The target is a CHRD domain-containing protein from Acidobacteriota.

Target sequence: MLPSVAGLAVAALGLTAAGGHLAAQARTYAARLSPVPITVAMQDTVAGQGAATASLTGSTLTIEGTFEGLKSAATVARLHLAPRGVRGPAIGDLTVARATSGVVRGAVDLTDRQRQALEKSALYIQIHSEKAPDGNLWGWLVPQEVTR

Starting minibinder: SEFENLSPEERERARRMLEGFLEIFRAKGLGEDNPKVKLFIKQFREEAKRGPDEQLLIKYTYWARQVLQ

Structure prediction before any mutation:
């Protein structure tokens, strides 16, 4: 007989009910990290690429990613709240390897408003570096599981 | 050639996306000889090799607004 798509019914019935499976309750997101907008003068100081993934469990967004090809060592990384088309304030600090390549990671507790912004692709990650103190790489977190 | 790693459909989407931005720039008097437009085109083409997805559109819509300021 047909399995009544029990997986879908389980998703509808409360995978949020703390079953001990983080993946069953988590929503996932990805960012492509690439250079911030540059001027001609910045071509020698802003370069590189990277990628990050994030998992939302409850109110906590857990971020892990990598970067490479910076022209100077990374210094700080932050999560920002920004509607599309604008820059916005930092809402959380991330940890970043102090090198031209490495790992960026962190966890940020989101308010309800910030979680709503995340679902609208209105949070971005930015990595700064010694020669690019105003920003080096950035990228918006977008949902990975956009199905149906 | 341009966007050679992409499927034909992806190449056309990337091309249309870039042309849309260039039309906006031209409407504001900014041609391809403008240094900001040149950098925009260069960086768009490099990132589009990773696919013309939603993240590309988000970032370059922001960047286009910077060019127009």
């Amino acid at each position: 007989m047909l399995p009544s798509v029990a997986g879908l019914a389980v998703a509808a019935l409360g995978l949020t009910a703390a079953g001990g499976h983080l993946a069953a309750q988590a929503r996932t997101y990805a960012a492509r990290l690439s250079p911030v907008p540059i001027t001609v003068a910045m071509q020698d100081t802003v370069a590189g690429q990277g990628a990050a993934t994030a998992s939302l469990t409850g109110s906590t967004l857990t971020i892990e990613g990598t970067f490479e090809g910076l022209k100077s060592a990374a210094t700080v990384a932050r999560l920002h709240l920004a509607p599309r088309g604008v820059r916005g304030p930092a809402i959380g600090d991330l940890t970043v390897a102090r090198a031209t390549s490495g790992v960026v990671r962190g966890a940020v507790d989101l308010t309800d408003r910030q979680r709503q912004a995340l679902e609208k692709s209105a949070l971005y990650i930015q990595i700064h570096s010694e020669k690019a103190p105003d920003g080096n790489l950035w990228g918006w977190l977008v949902p990975q599981e956009v199905t149906r | 050639s341009e966007f050679e790693n992409l499927s034909p459909e992806e190449r056309e989407r990337a091309r249309r996306m870039l042309e849309g931005f260039l039309e906006i720039f031209r409407a504001k008097g900014l041609g391809e000889d403008n240094p900001k437009v040149k950098l925009f085109i260069k960086q768009f083409r490099e990132e589009a090799k990773r696919g013309p997805d939603e993240q590309l559109l988000i970032k370059y819509t922001y960047w286009a607004r910077q060019v127009l300021q």

All structures here are computed, and every effect on binding comes from a calculation on the modelled interface rather than from an experiment.

What do D53->P, Q55->N and I58->V do to the starting binder, our first reference? Its D53 forms a salt bridge with target R32, Q55 hydrogen-bonds to the backbone of A30 and R32, and I58 rests against R84 and W140. Predicted binding is much weaker. No reliable pose emerges, but proline cannot keep the salt bridge, and the two shorter side chains may fall short of their partners.

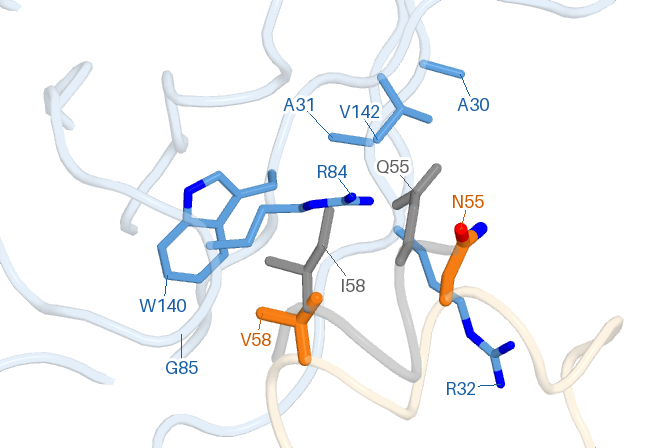
Q55->N and I58->V near target A30, R32, R84 and W140, with old side chains gray, new ones orange and target residues blue. In every panel, a dashed line is a polar contact in that particular model; the description keeps to bonds found in a majority of the models.

How does the binder fare with F3->E, G20->A, W63->Q and R65->K? F3 and G20 make no lasting target contact, W63 lies against target P37 and I38, and R65 hydrogen-bonds to the G85 backbone. The mutant ranks far lower. Its placement is uncertain, leaving the responsible mutation unknown.

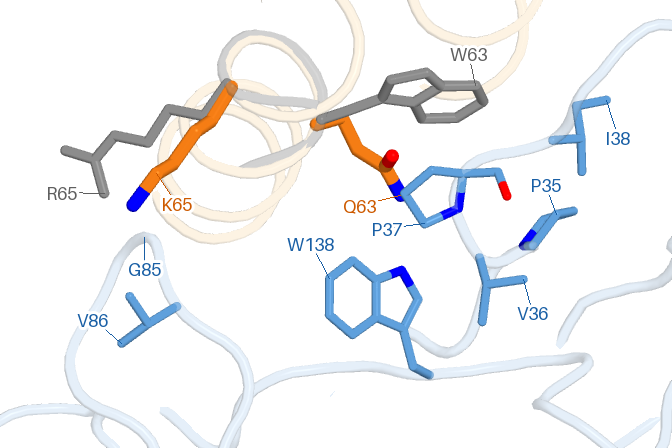
R65->K and W63->Q, overlaid on the reference pose, near target P37, I38 and G85.

What about L39->G, E47->Q, I58->M and Y62->I? Binder L39 nestles against target I38, T39, V40 and Q43, E47 hydrogen-bonds to R32 and S34, I58 meets R84 and W140, and Y62 covers P37, G85 to R87 and W138. The set is predicted to impair binding severely. There is no trustworthy pose, though losing both a leucine and an aromatic ring plausibly removes much packing surface.

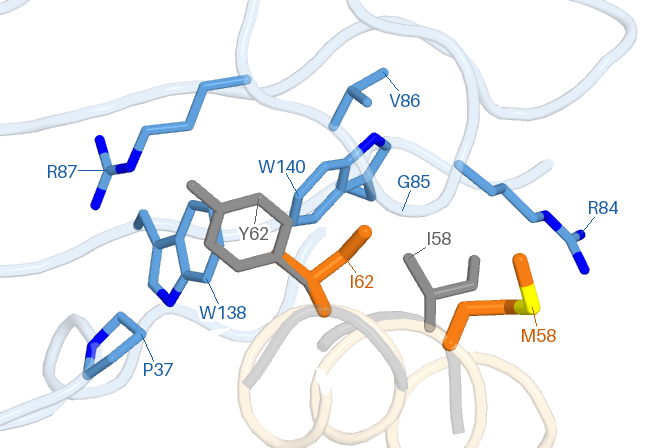
Y62->I and I58->M, overlaid on the reference pose, near target P37, R84, W138 and W140.

What happens with Q55->H, L56->F and Y60->S? Of these binder residues, only Q55 steadily engages the target, through its backbone partners and by packing against A31, R32 and V142. Predicted binding is weaker. Histidine may not reproduce glutamine's hydrogen bonds, but the pose is too uncertain to tell.

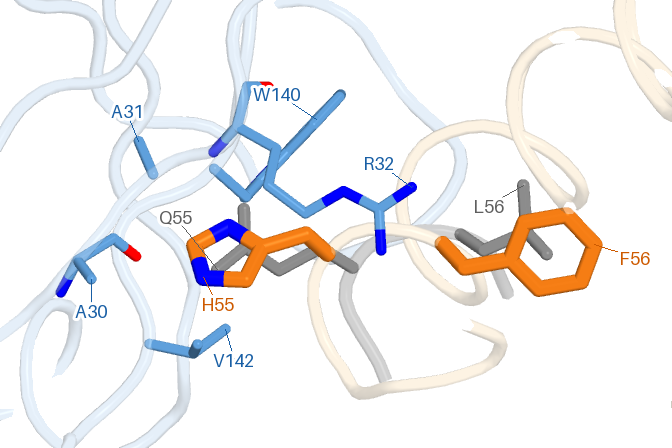
Q55->H and L56->F, overlaid on the reference pose, near target A31, R32 and V142.

What follows from K42->R, D53->I, Q55->S and I58->M? Binder K42 hydrogen-bonds to target Q43, D53 and Q55 both hold R32, and I58 contacts R84 and W140. The modelled interaction gets much weaker. No dependable pose is found; removing a charge and shortening a polar side chain may leave R32 poorly held.

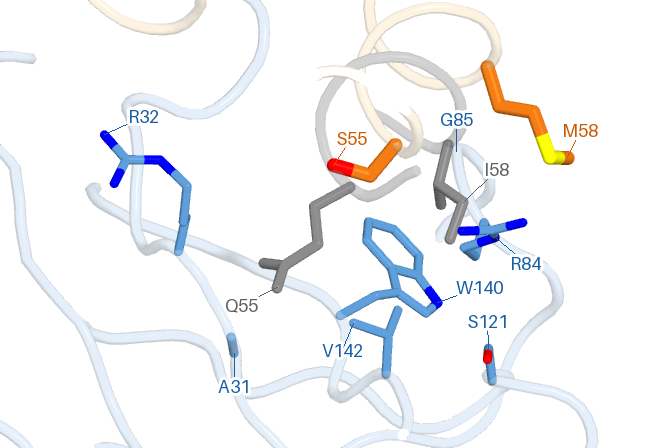
Q55->S and I58->M near target A31, R32, R84 and W140.

How do Q55->H and L56->F behave alongside R13->E? Binder R13 and L56 have no steady partners, while Q55 lies along target A30 to R32. This mutant ranks lower. H55 packs against target W140 and V142 without the old hydrogen bonds, and F56 only grazes R32. Binder R50 gains a contact with Q49, but K59 loses its bond to the R32 backbone, and D53 and I58 lose some packing. Together these losses may explain the drop.

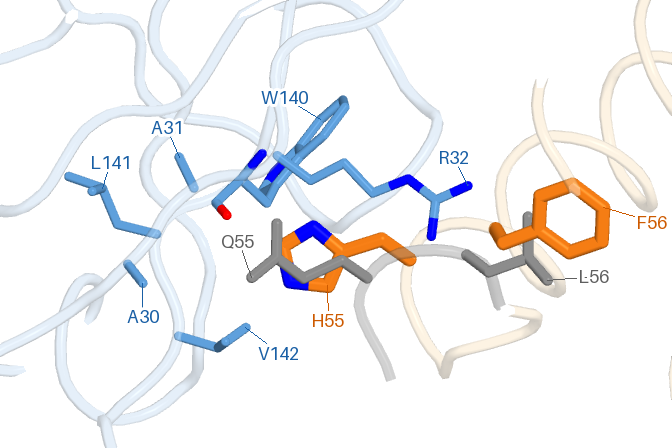
Q55->H and L56->F near target R32, W140 and V142.

What is the effect of K42->T, R50->S and E54->A? Binder K42 bonds to target Q43, R50 lies against R32 and hydrogen-bonds to the backbone of L33 and G50, and E54 forms a salt bridge with R84. The combination is predicted to be strongly deleterious. The pose is unresolved, but serine lacks arginine's reach and alanine cannot pair with a charge, so two anchors are probably gone.

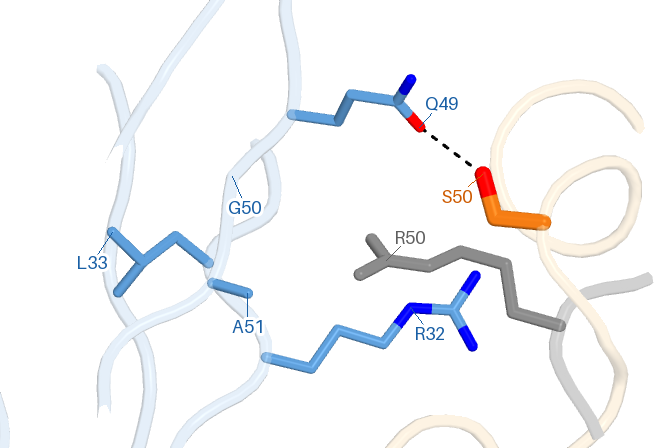
R50->S near target R32, L33, Q49 and G50.

What if Q55->H comes with Y60->S and W63->D? Binder Q55 bonds to the target backbone, Y60 has no steady contact, and W63 leans on P37 and I38. Predicted binding is stronger, and this mutant becomes the reference. H55 packs against target A31, R32 and V142, S60 makes no lasting contact, and D63 just brushes P37. Binder R50 and K59 gain contacts with S34, and R50 with Q49, while E47, D53 and K59 each lose one with R32. Shedding the bulky tryptophan may let the helices settle differently. However, this mutant both adds W63->D and lacks L56->F relative to the earlier one with H55 and S60, so no mutation earns sole credit.

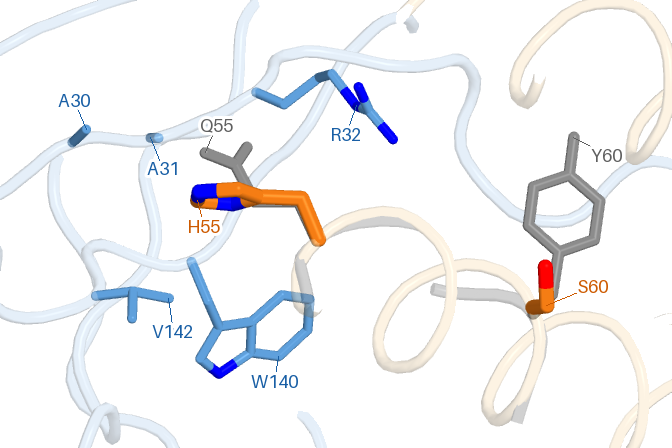
Q55->H and Y60->S, with the old binder overlaid on the new pose, near target A31, R32 and V142.

How does this reference respond to R13->H, G51->A and D63->F? Binder R13 has shown no steady contact, the G51 backbone hydrogen-bonds to target R32, and D63 skims P37. The mutant ranks far lower. With no credible pose the cause is open, though the loop may need glycine's freedom to adopt backbone angles that other residues resist.

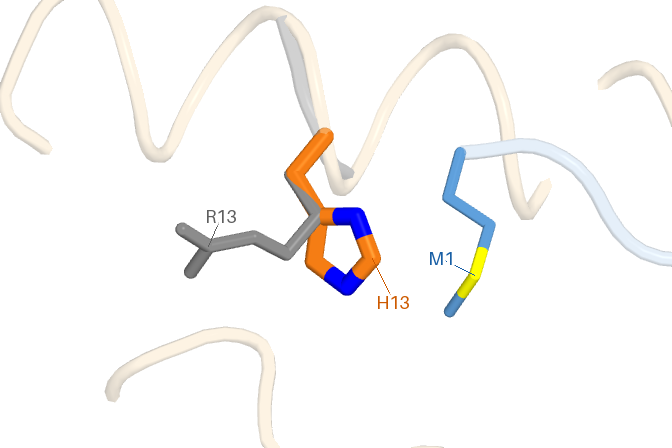
R13->H, overlaid on the reference pose, with target M1.

What comes of K36->N, R45->Y, P52->V and L56->F? Binder L56 lightly touches target R32, and the other three have no steady partners. The modelled interaction gets much stronger, and all four mutations pass into the new reference. N36 grazes target T39 and V40, F56 still only brushes R32, and Y45 and V52 make no lasting contact. Binder E47 regains its backbone bond to R32, while K42 and Q66 lose bonds to Q43 and I38. These contacts hardly explain so large a gain, which may reflect the binder's own shape. F56 also appeared in two lower-ranked mutants, so context seems to matter.

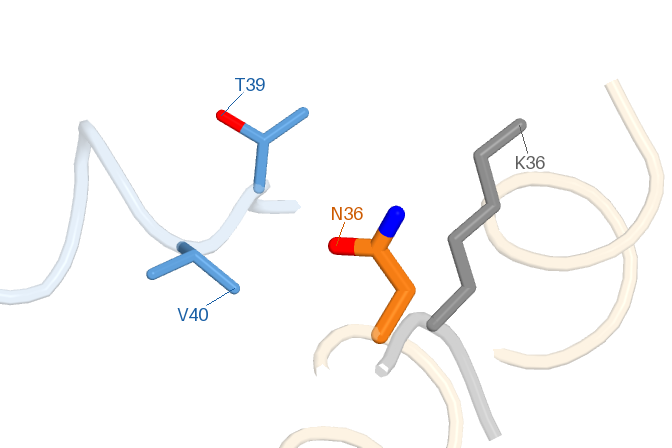
K36->N near target T39 and V40.

Where do R50->Q, E54->M and R65->Q lead? Binder R50 now bonds to target R32, L33, S34 and G50, E54 pairs with R84, and R65 only skims R84 to V86. Predicted binding is much weaker. The binder shifts: Q50 bonds to R32 and Q49 but loses the other three partners, M54 meets A12, L15 and V142, and Q65 grazes G85. Binder H55 swaps its packing on A31 and V142 for hydrogen bonds. The new contacts apparently cannot replace the arginine's network and the salt bridge.

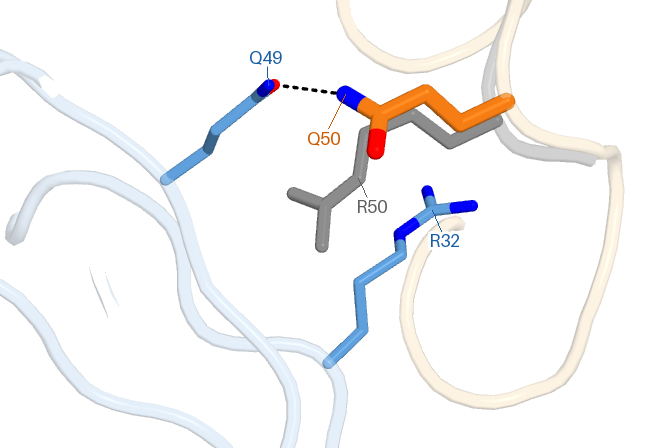
R50->Q, with the old binder overlaid on the new pose, near target R32 and Q49.

What do E47->D, D53->E and Y62->D bring? Binder E47 and D53 both form salt bridges with target R32, while Y62 packs against P37, G85 and W138 and hydrogen-bonds to W138 and the P35 backbone. They are predicted to impair binding greatly, and no convincing pose remains. The acid swaps preserve charge but alter reach, and aspartate is probably a poor substitute for a ring lying among proline and tryptophan.

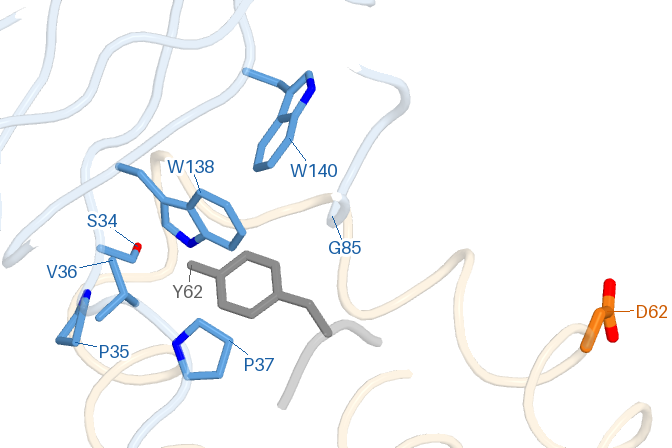
Y62->D, overlaid on the reference pose, near target P35, P37, G85 and W138.

How about N36->D, L39->Y, E47->I and H55->R? Binder N36 grazes target T39 and V40, L39 fits against I38 to V40 and Q43, E47 holds R32 and S34, and H55 rests on A31, R32 and V142. The result ranks far lower. Its pose is uncertain, but removing an acid and adding a positive charge beside R32 is likely unfavorable, and tyrosine may crowd the leucine's site.

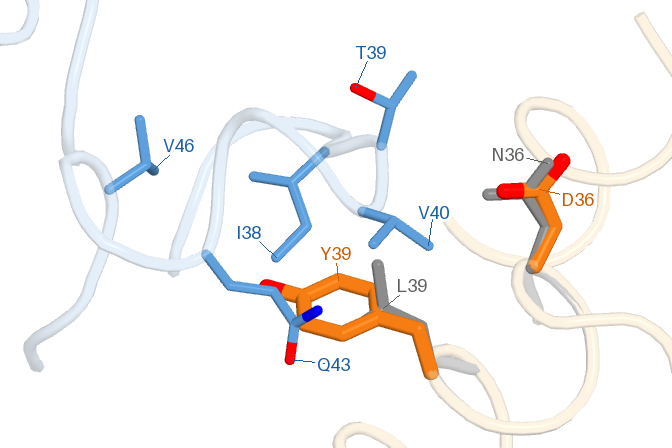
L39->Y and N36->D, overlaid on the reference pose, near target I38, T39, V40 and Q43.

What happens under N36->G, Q43->M, E47->M and Y62->N? Binder N36 and Q43 touch the target only lightly, whereas E47 bonds to R32 and S34 and Y62 spans P37 and W138. The modelled interaction weakens sharply. The binder cannot be placed reliably; losing the acid and the aromatic ring together is a plausible cause.

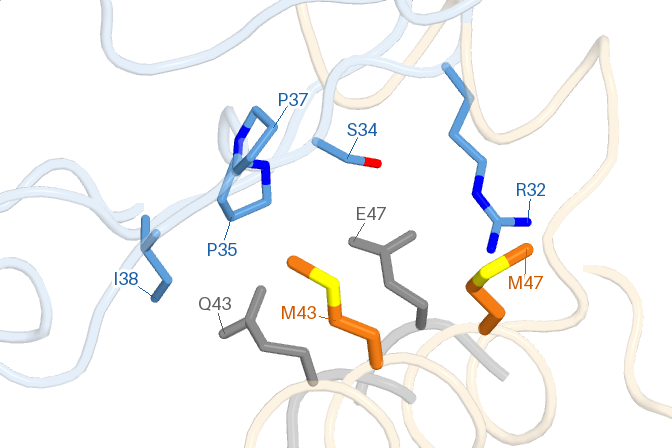
E47->M and Q43->M, overlaid on the reference pose, near target R32, S34, P35 and I38.

How does the binder take H55->L, F56->Y, R65->S and Q66->H? Its H55 packs against target A31, R32 and V142, and Q66 against P37, while F56 and R65 make only glancing contacts. These mutations are predicted to be highly deleterious. Leucine may fit less well than a flat, polar ring beside R32, but without a dependable pose that is a guess.

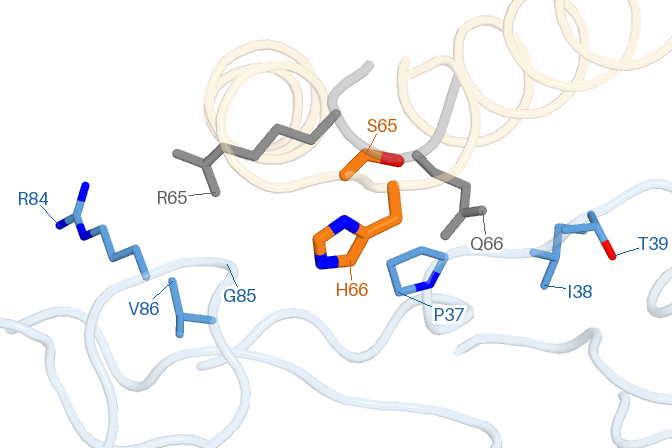
Q66->H and R65->S, overlaid on the reference pose, near target P37, R84 and G85.

What results from N36->R, R50->F and I58->L? Binder N36 skims target T39 and V40, R50 makes its cluster of hydrogen bonds, and I58 touches both R84 and W140. Predicted binding is far weaker. In a shifted pose, R36 grazes V40, F50 merely packs against R32, and L58 keeps only R84. Binder H55 gains a bond to S34 but leaves A31 and V142. Phenylalanine removes a positive charge near R32, yet the lost hydrogen bonds seem to matter more.

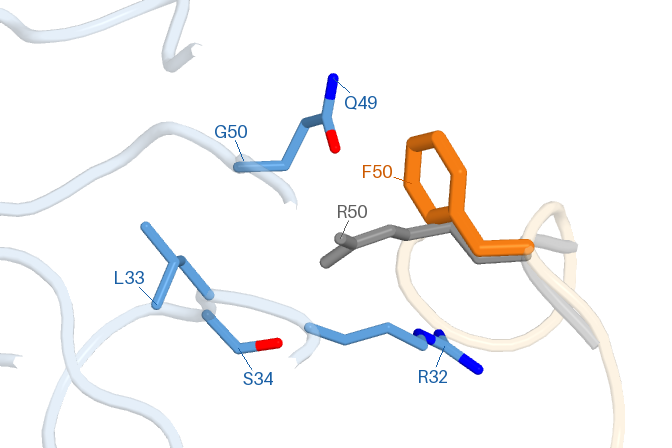
R50->F near target R32, L33, S34 and G50.

What about R50->Y, G51->Q, H55->W and Y62->V? Binder R50, G51 and H55 all contact target R32, and Y62 bonds to P35 and W138. The mutant ranks much lower. W55 spreads over target R32, S34 and W138 to W140 and hydrogen-bonds to S34. However, Y50 only packs against Q49, Q51 scarcely reaches R32, and V62 retains just P37 and G85. Binder E47, E54 and I58 also lose contacts, suggesting that one broad new contact cannot offset so many losses.

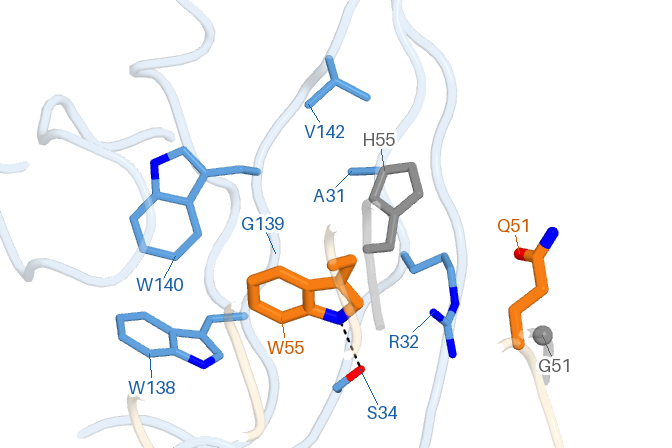
H55->W and G51->Q near target R32, S34, W138 and W140.

What is the effect of N36->M, E47->L, H55->W and I58->Y? Binder N36 brushes target T39 and V40, E47 pairs with R32, H55 meets A31, R32 and V142, and I58 sits against R84 and W140. The modelled interaction gets much weaker. No reliable pose is obtained, but the salt bridge from position 47 cannot form, and two larger rings on one helix face may crowd the target.

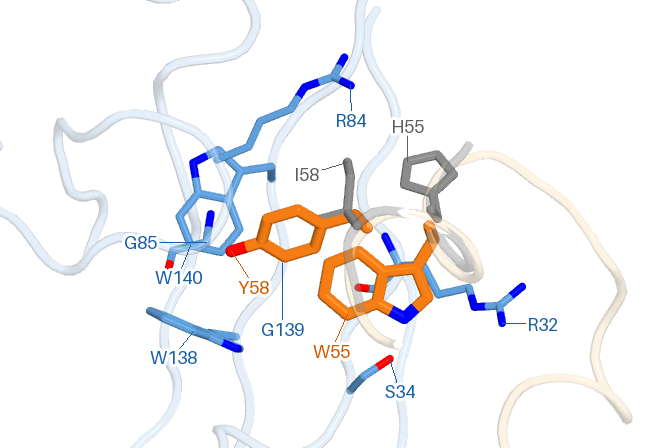
H55->W and I58->Y, overlaid on the reference pose, near target R32, R84 and W140.

The best design overall carries Q55->H, Y60->S and W63->D together with K36->N, R45->Y, P52->V and L56->F. Its predicted binding is much stronger than the starting binder's, and its interface is modelled with confidence.

Final minibinder: SEFENLSPEERERARRMLEGFLEIFRAKGLGEDNPNVKLFIKQFYEEAKRGVDEHFLIKSTYDARQVLQ

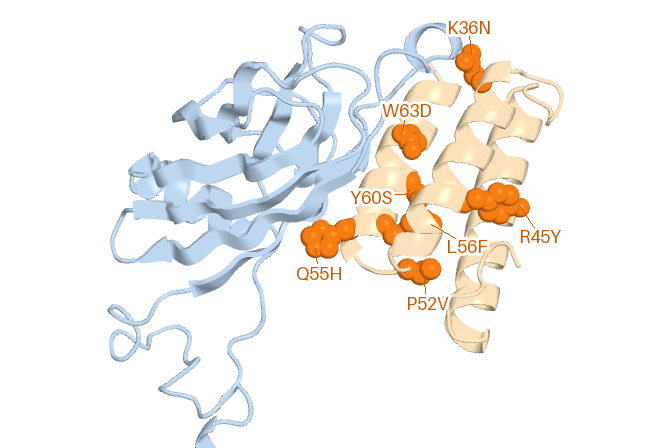
The final complex, with the target pale blue, the binder pale orange and side chains that differ from the start as orange spheres.

The predictions favor a binder that surrounds target R32, with acids at 47 and 53 for salt bridges and glycine at 51 offering its backbone. They favor arginine at binder position 50, despite the like charge nearby, for its hydrogen bonds to target L33, S34 and G50. Binder K59 adds contacts with S34 and P35, and E54 supplies an acid for R84.

For packing, they favor binder L39 against target I38 to V40, I58 against R84 and W140, and Y62 against P37 and W138, where it also hydrogen-bonds. Position 55 appears to suit a medium-sized polar residue, histidine in the best design, beside target A31, R32 and V142.

The predictions argue against neutralizing or resizing the acids, replacing R50 or G51, shrinking Y62, or enlarging positions 39, 55 and 58. Every mutant changes several residues at once, so these preferences are inferences. The predicted gains come from keeping those anchors while mostly altering residues at the edge of the interface or outside it.